The starting design was a 91-residue minibinder that lay with its third and fourth helices against the strands and loops of a DUF1905 domain-containing protein from Agreia bicolorata.

Target sequence: MKPVIFDAQLYSLPSTNAWVFVSLPLDASDEIRERTSVPRPGFGSVYVTATIGSTTWTTSIFPESGGGPYVLPVKKTVRSAEGIAVGDTATVTVEIDLSRY

Starting design: DPEAEEYLKRFLDRLEYLKKNGGDEAKKNAKKLEKLMKKFPKEDVADLIKDVYKAFFGDDEDIEELSEEDLLSLVKFLIEKLEEYLKELQQ

Predicted starting complex, target first:
């Protein structure tokens, strides 16, 4: 699958005020869901390699109910390294190794 | 998965800590998550806990050293994901 490159605003959820996310584009999320939809145990998280600025890390994206966009947690060490916070817009690259699925 | 089972074991110890020593909200959510996890295969729950923990904390913090605030946030996120999945199974 080609890398997904998008701009997204960092946000937090009311219930997890200290935790920060970006949402993937819906069209990319639909493709990821389709390409990883083989029957498998679990809750549908997908392993990815994410890049913001000069920081690249491995992590998971998590599905939202009803077929919405996947969410990508942006952990504290990444935010500190790139000097970004809730409300900022970042250019995000997400890469998936589909051979896992 | 031995790694996922280790994350589950360590998380369950912290969940028990919240049930005994947390504030009212932490106790309520810890008990809710405990009941909810029983509705799913143990292996799937273990994998979810590992994936969520790594996504939010990576290798930078031990689960035993998480603040009550961070631990409660982890509990609430897990509840949200398990409740979403349960709703999809009932549709």
């Amino acid at each position: 699958m080609k890398p997904v490159i998008f701009d997204a605003q960092l946000y937090s959820l009311p219930s997890t005020n200290a935790w920060v996310f970006v949402s993937l584009p819906l069209d990319a999320s639909d493709e990821i869901r389709e390409r990883t939809s083989v029957p498998r145990p679990g809750f549908g998280s997908v392993y990815v390699t994410a890049t913001i600025g000069s920081t690249t890390w491995t992590t998971s994206i998590f599905p939202e109910s009803g077929g919405g966009p996947y969410v990508l947690p942006v952990k504290k060490t990444v935010r500190s390294a790139e000097g970004i916070a809730v409300g900022d817009t970042a250019t995000v690259t997400v890469e998936i190794d589909l051979s896992r699925y | 998965d031995p790694e996922a089972e280790e994350y589950l074991k360590r998380f369950l110890d912290r969940l028990e800590y919240l049930k005994k020593n947390g504030g009212d909200e932490a106790k309520k959510n810890a008990k809710k998550l405990e009941k909810l996890m029983k509705k799913f295969p143990k292996e799937d729950v273990a994998d979810l806990i590992k994936d969520v923990y790594k996504a939010f904390f990576g290798d930078d913090e031990d689960i035993e050293e998480l603040s009550e605030e961070d631990l409660l946030s982890l509990v609430k996120f897990l509840i949200e994901k398990l409740e979403e999945y349960l709703k999809e199974l009932q549709q």

On binder helix 3, D44 and L48 met target F43, D51 hydrogen-bonded to target S45 and Y47, and A55 rested on target F62 and P73. Binder F56, F57, S73, L74 and F77 gathered around target W19. Farther along helix 4, K81 formed a salt bridge with target E64, while the binder's acidic E80 and E84 sat close to that same negative charge.

All structures and binding effects described here come from computation, not experiment. Residues belong to the binder unless marked as the target's.

## Variant 1

K28E+D47Q+E84Q ranked better than the start and became the reference, the design on which further changes were built. D47 had made no lasting contact, whereas Q47 lay against target P41 and G42 and hydrogen-bonded to target Y47. Q84 removed a negative charge beside target E64 and bonded to the backbone of target P63. Position 28 stayed out of the interface. Either glutamine could have helped.

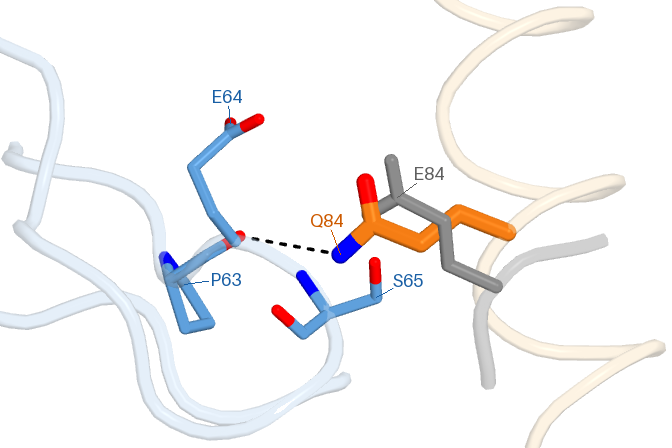
E84Q beside target P63, E64 and S65, with the old side chain gray, the new one orange and the target's residues blue. In every panel, a dashed line is a polar contact in that particular model; a bond that most other predictions lack is treated as absent in the text.

## Variant 2

A55F+L74V+L82E scored far below the reference. F55 spread beyond alanine's contacts to target F21, S60 and V71, the shorter V74 lost target W19, and E82 put a charge against the ring of target F43. D44 also lost its packing on target G42 and F43. A broader footprint at one position evidently did not ensure a better overall fit.

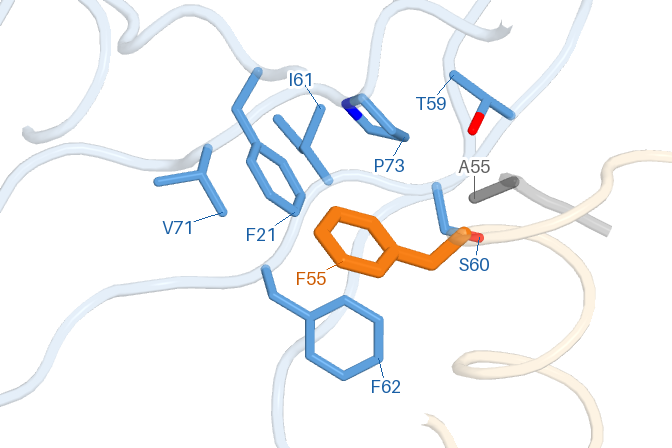
A55F among target F21, S60, F62, V71 and P73.

## Variant 3

Q47L+F56L+E88N ranked about level with the reference and was not kept. L47 still touched target P41 and G42 but could not hydrogen-bond to target Y47. L56 held target W19 while giving up target F21 and P73, and N88 drew back from target S65. The lost contacts seemed dispensable in this setting.

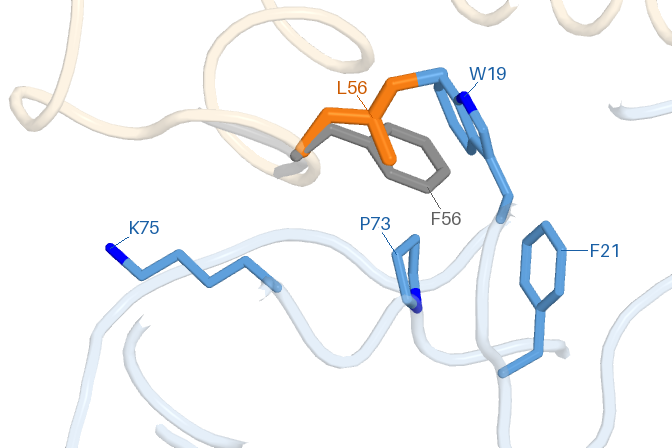
F56L with target W19, F21 and P73.

## Variant 4

K42R+F56A+S73D scored above the reference and replaced it. S73 had leaned on target W19; D73 also reached target T16 and N17 and hydrogen-bonded to the backbone of target N17 and A18. A carboxylate suits the exposed backbone NH groups of a loop, a plausible source of the gain, although it was not tested alone. A56 kept only target W19, and position 42 made no lasting contact.

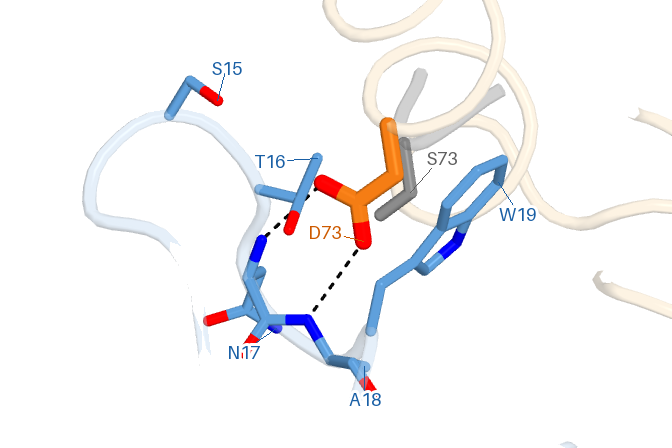
S73D beside the target loop from S15 to W19.

## Variant 5

With V52M+A55S, the design was less likely to bind, by the model. M52 kept target F62 but lost target W19. S55 retained alanine's packing and added hydrogen bonds to target T59 and the backbone of target S60. Those bonds may not have repaid the cost of taking a hydroxyl out of water, or the looser packing around target W19, which F57 also left, may have mattered more.

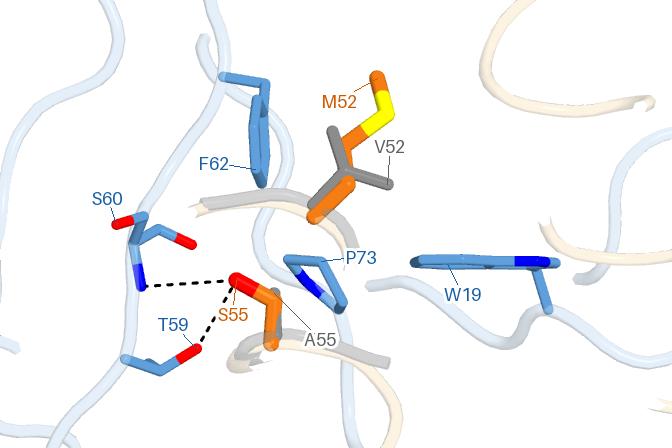
V52M+A55S with target W19, T59, S60, F62 and P73.

## Variant 6

K50F+K76L+Y85V left the ranking essentially unchanged, so the reference stood. F50, like the lysine, only grazed target Y47. L76 settled more fully onto target S15 and T16, and V85 still met target F43, as the tyrosine had. The added nonpolar contact at position 76 brought no net benefit in this combination.

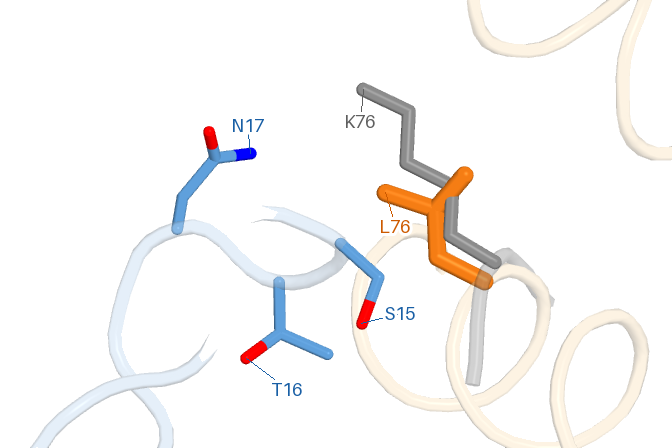
K76L next to target S15, T16 and N17.

## Variant 7

E43M+A55R+E69T ranked far worse. R55 abandoned target F62 and P73 for target Y47, T59 and S60, suggesting that a long, charged side chain did not fit alanine's nonpolar site. M43 loosened from target P41, and T69 lost a marginal contact with target N17. Elsewhere, D73 lost its bonds to the backbone of target N17 and A18.

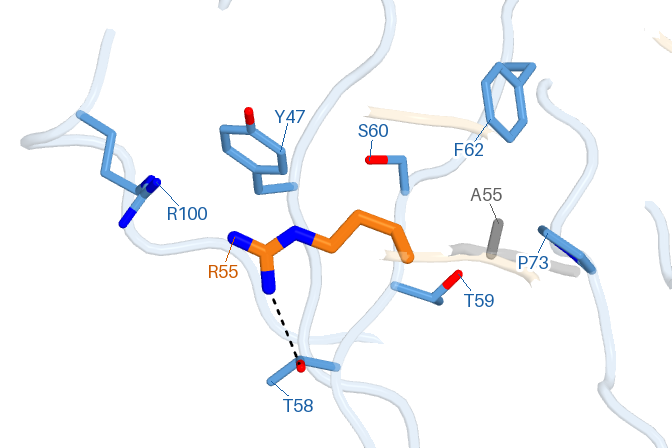
A55R among target Y47, T59, S60, F62 and P73.

## Variant 8

A56L+G58N+L74A fell far below the reference. L56 added target P73 to its contacts, and N58 hydrogen-bonded to target T77 where glycine had only brushed target K75. A74, however, scarcely reached target W19, and V52 lost that ring too. Since leucine at 56 had been tolerated in variant 3, shortening L74 is a likelier cause, though the loss of a flexible loop glycine may have contributed.

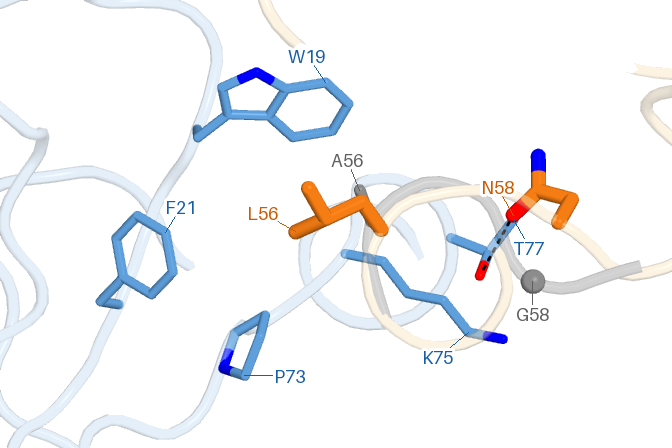
A56L+G58N with target W19, P73, K75 and T77.

## Variant 9

D44Q+L48I made binding far less likely, by the model. D44 had packed against target G42 and bonded to its backbone; the longer, neutral Q44 kept only target F43. I48 stayed on target F43 and added target F62. The lost hold on the loop may explain the drop, as may isoleucine's branching near the backbone, which suits a helix less well than leucine's shape.

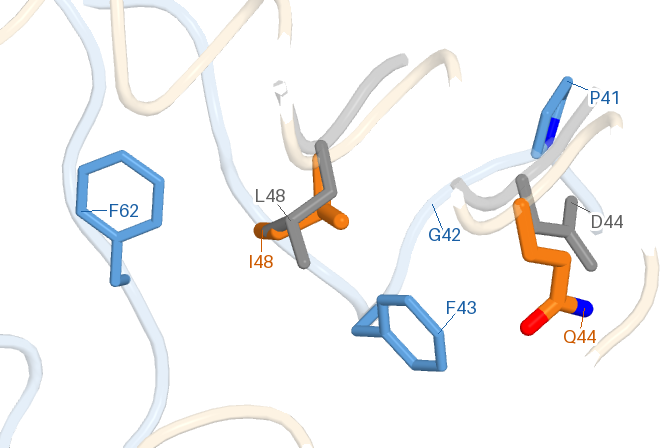
D44Q+L48I beside target G42, F43 and F62.

## Variant 10

L74K+E80M scored far below the reference. Leucine had lain against target W19, but K74 hardly met it, and F57 lost it as well. M80 traded a hydrogen bond to target S15 for packing on target L13 and T16. Lysine was probably a poor replacement for leucine's compact nonpolar surface, although the trade at 80 could share the blame.

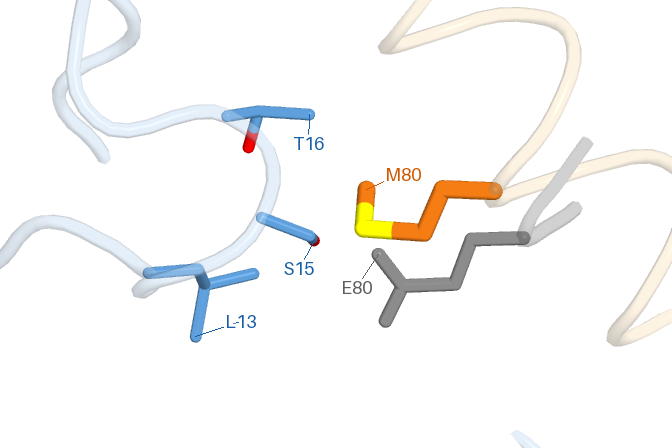
E80M with target L13, S15 and T16.

## Variant 11

F57Y+Q84T scored on a par with the reference and was not carried forward. Y57 stayed against target W19 and added a hydrogen bond to it. The shorter T84 kept target S65 but lost target E64 and the bond to the backbone of target P63. Either both effects were small or they offset each other.

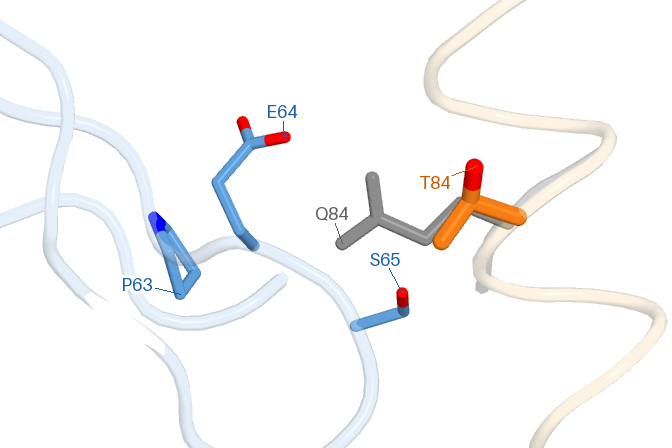
Q84T beside target P63, E64 and S65.

## Variant 12

After D60V+E69D+F77M the ranking was about the same, and the reference remained. V60 lost a salt bridge to target K75 and a hydrogen bond to target T77, but neighboring D59 took over both, which may have cushioned the change. M77 preserved packing on target W19 and F21 while losing target L13. D69 gave up only a faint contact with target N17.

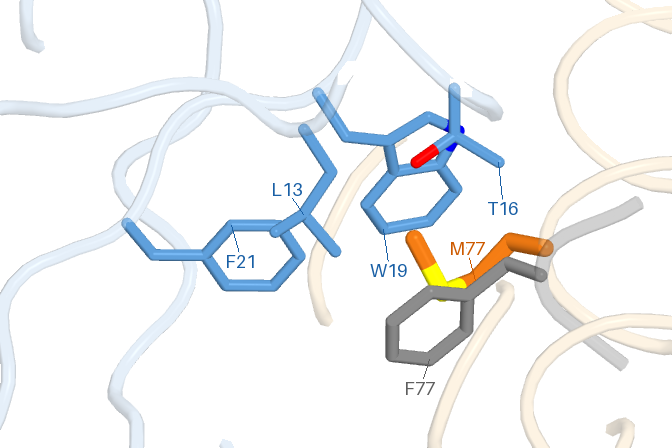
F77M among target L13, W19 and F21.

## Variant 13

D44N+E88Y ranked worse. N44 reproduced aspartate's contacts, including the bond to the backbone of target G42. Y88 shifted from target S65 to target G66, and Q84 lost its bond to target P63, a loss tolerated in earlier variants. The contacts do not readily explain this result; both changes removed a negative charge, which might have mattered.

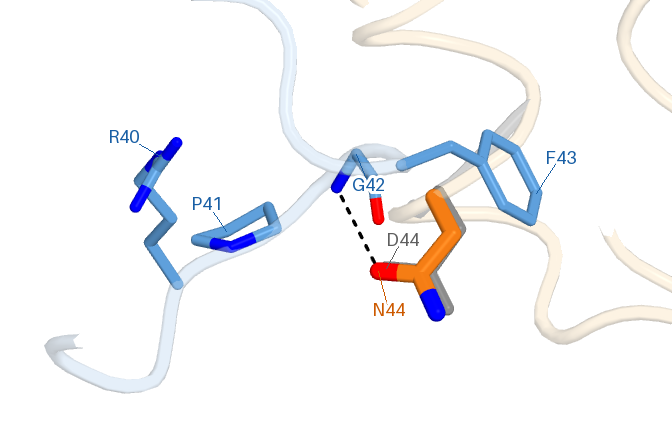
D44N beside the target loop from R40 to F43.

## Variant 14

Q47M+L74I+E88R scored below the reference. M47 kept target P41 and G42 without the hydrogen bond to target Y47, and R88 stayed on target S65. I74 made only glancing contact with target W19. Because isoleucine matches leucine in size and is just as nonpolar, this suggests that shape also mattered at 74.

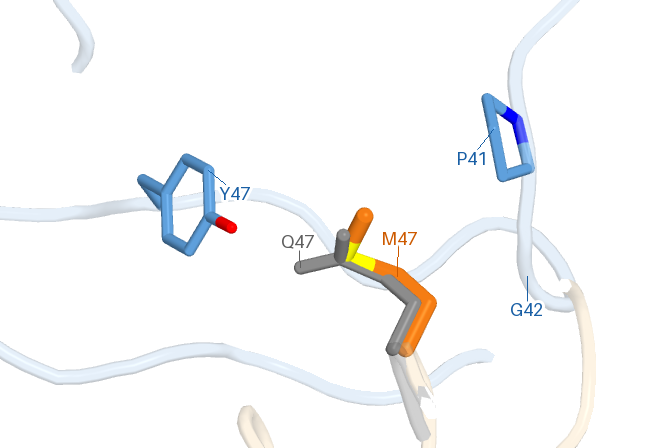
Q47M with target P41, G42 and Y47.

## Variant 15

F40L+I63M was more likely to bind, by the model, and became the reference. L40 lay against target F43 as phenylalanine had, and neither residue at 63 made lasting contact with the target. Elsewhere, Y85 gained packing on target P63. The two loop changes may have subtly adjusted how the helices sat, but the contacts say little about why or which was responsible.

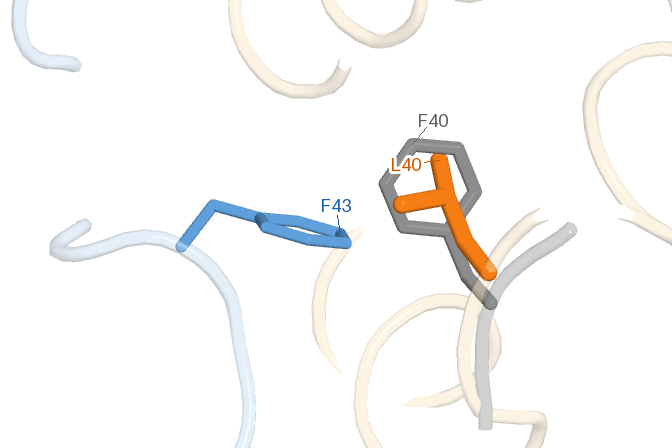
F40L next to target F43.

## Variant 16

L48D+L82A ranked far worse than the new reference. L48 had spanned target F43 and F62; D48 lost the latter, touching target G42 and bonding to the backbone of target F43 instead. A82 still met that ring with a much smaller side chain. Placing a charge in this aromatic patch while thinning its nonpolar cover probably cost more than the hydrogen bond returned.

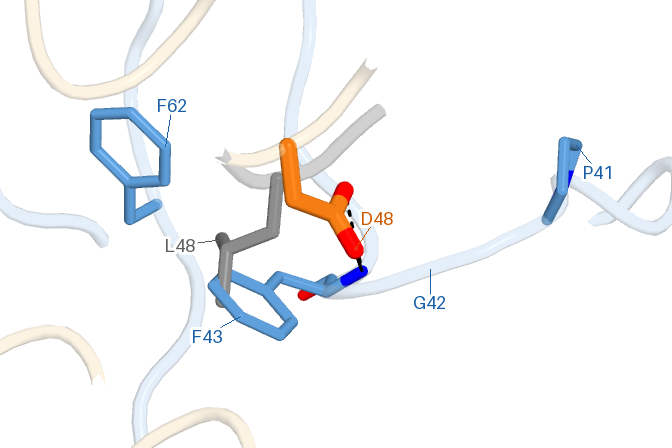
L48D among target G42, F43 and F62.

## Variant 17

L40K+F57Y+D73G came in below the reference. With no side chain, G73 lost the bonds to the backbone of target N17 and A18 and only skimmed that loop. K40 remained on target F43 but brought a charge, and Y57 left target W19. The result is consistent with a useful role for D73, without isolating it.

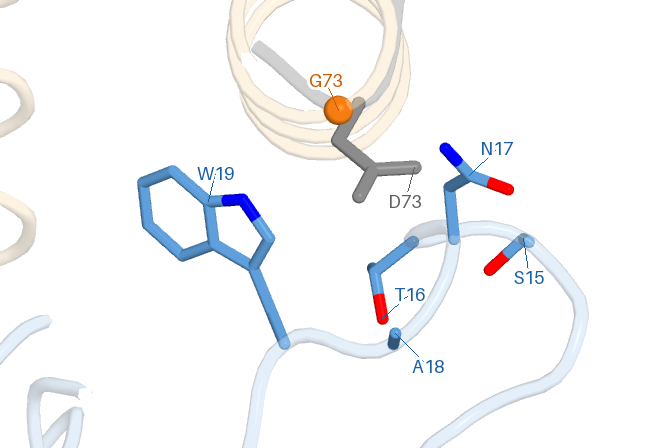
D73G beside target T16, N17, A18 and W19.

## Variant 18

L40A+E43M+Y85I lowered the modelled likelihood of binding. A40 and M43 fell almost out of reach of target F43 and P41, respectively. I85 kept target F43 but lost tyrosine's packing and backbone bond at target P63. Valine at 85 had been tolerated in an earlier background, so the losses at 40 and 43 may have counted for more.

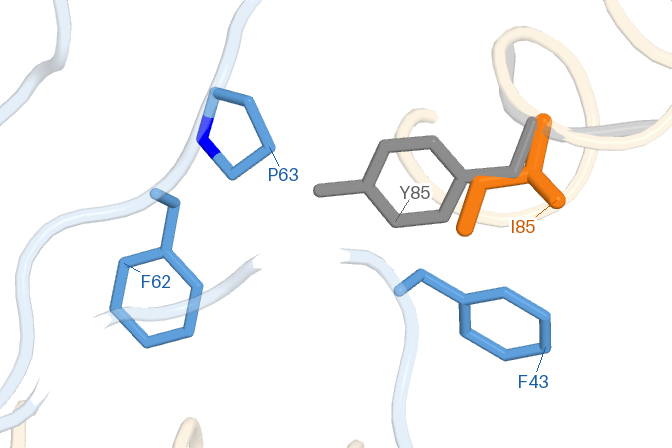
Y85I with target F43, F62 and P63.

## Variant 19

L40V+D44P+E88D scored far below the reference. V40 still met target F43, but P44 lost both the packing and the hydrogen bond at target G42, and the shorter D88 let go of target S65 and G66. Proline has no hydrogen-bonding side chain and constrains the backbone, so it may also have shifted helix 3, where E43 lost target P41.

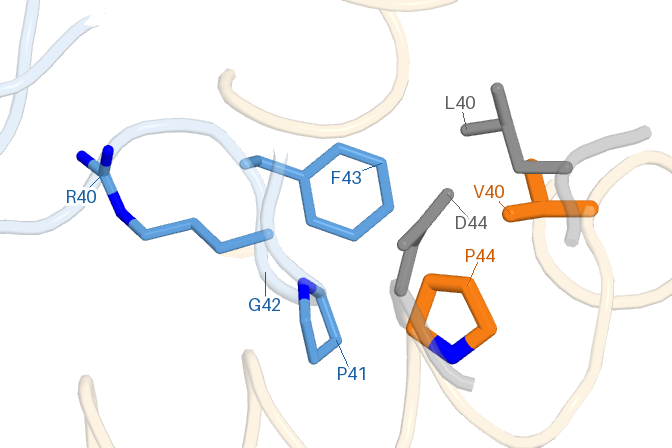
L40V+D44P beside target P41, G42 and F43.

## The final design

The best design was variant 15, which carried K28E+F40L+K42R+D47Q+F56A+I63M+S73D+E84Q. It ranked far better than the start, and its interface was predicted with confidence.

Final sequence: DPEAEEYLKRFLDRLEYLKKNGGDEAKENAKKLEKLMKKLPREDVAQLIKDVYKAAFGDDEDMEELSEEDLLDLVKFLIEKLEQYLKELQQ

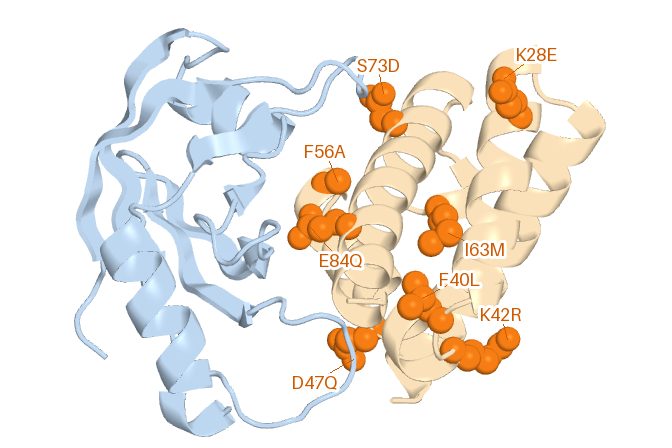
The whole final complex, with the target pale blue, the binder pale orange and side chains that differ from the start as orange spheres.

## What this target wants

Changes always came in groups, so preferences at single positions are inferences. The predictions favor closely fitted nonpolar side chains on the target's aromatic residues: leucine at 74 against target W19, leucines at 40, 48 and 82 around target F43, and a small alanine at 55 against target F62 and P73. An aromatic ring appeared unnecessary at 56 or 77.

Around that core, they favor aspartates that bond to loop backbone, D44 at target G42 and D73 at target N17 and A18, along with glutamine at 47 and a neutral residue at 84 beside target E64. D51, bonded to target S45 and Y47, and K81, paired with target E64, were part of both the starting and final interfaces but were never varied.

The predictions argue against replacing L74, even with isoleucine, making position 55 larger or polar, putting charges in place of the leucines around target F43, and giving up either backbone-bonding aspartate. New contacts elsewhere did not make up for those changes.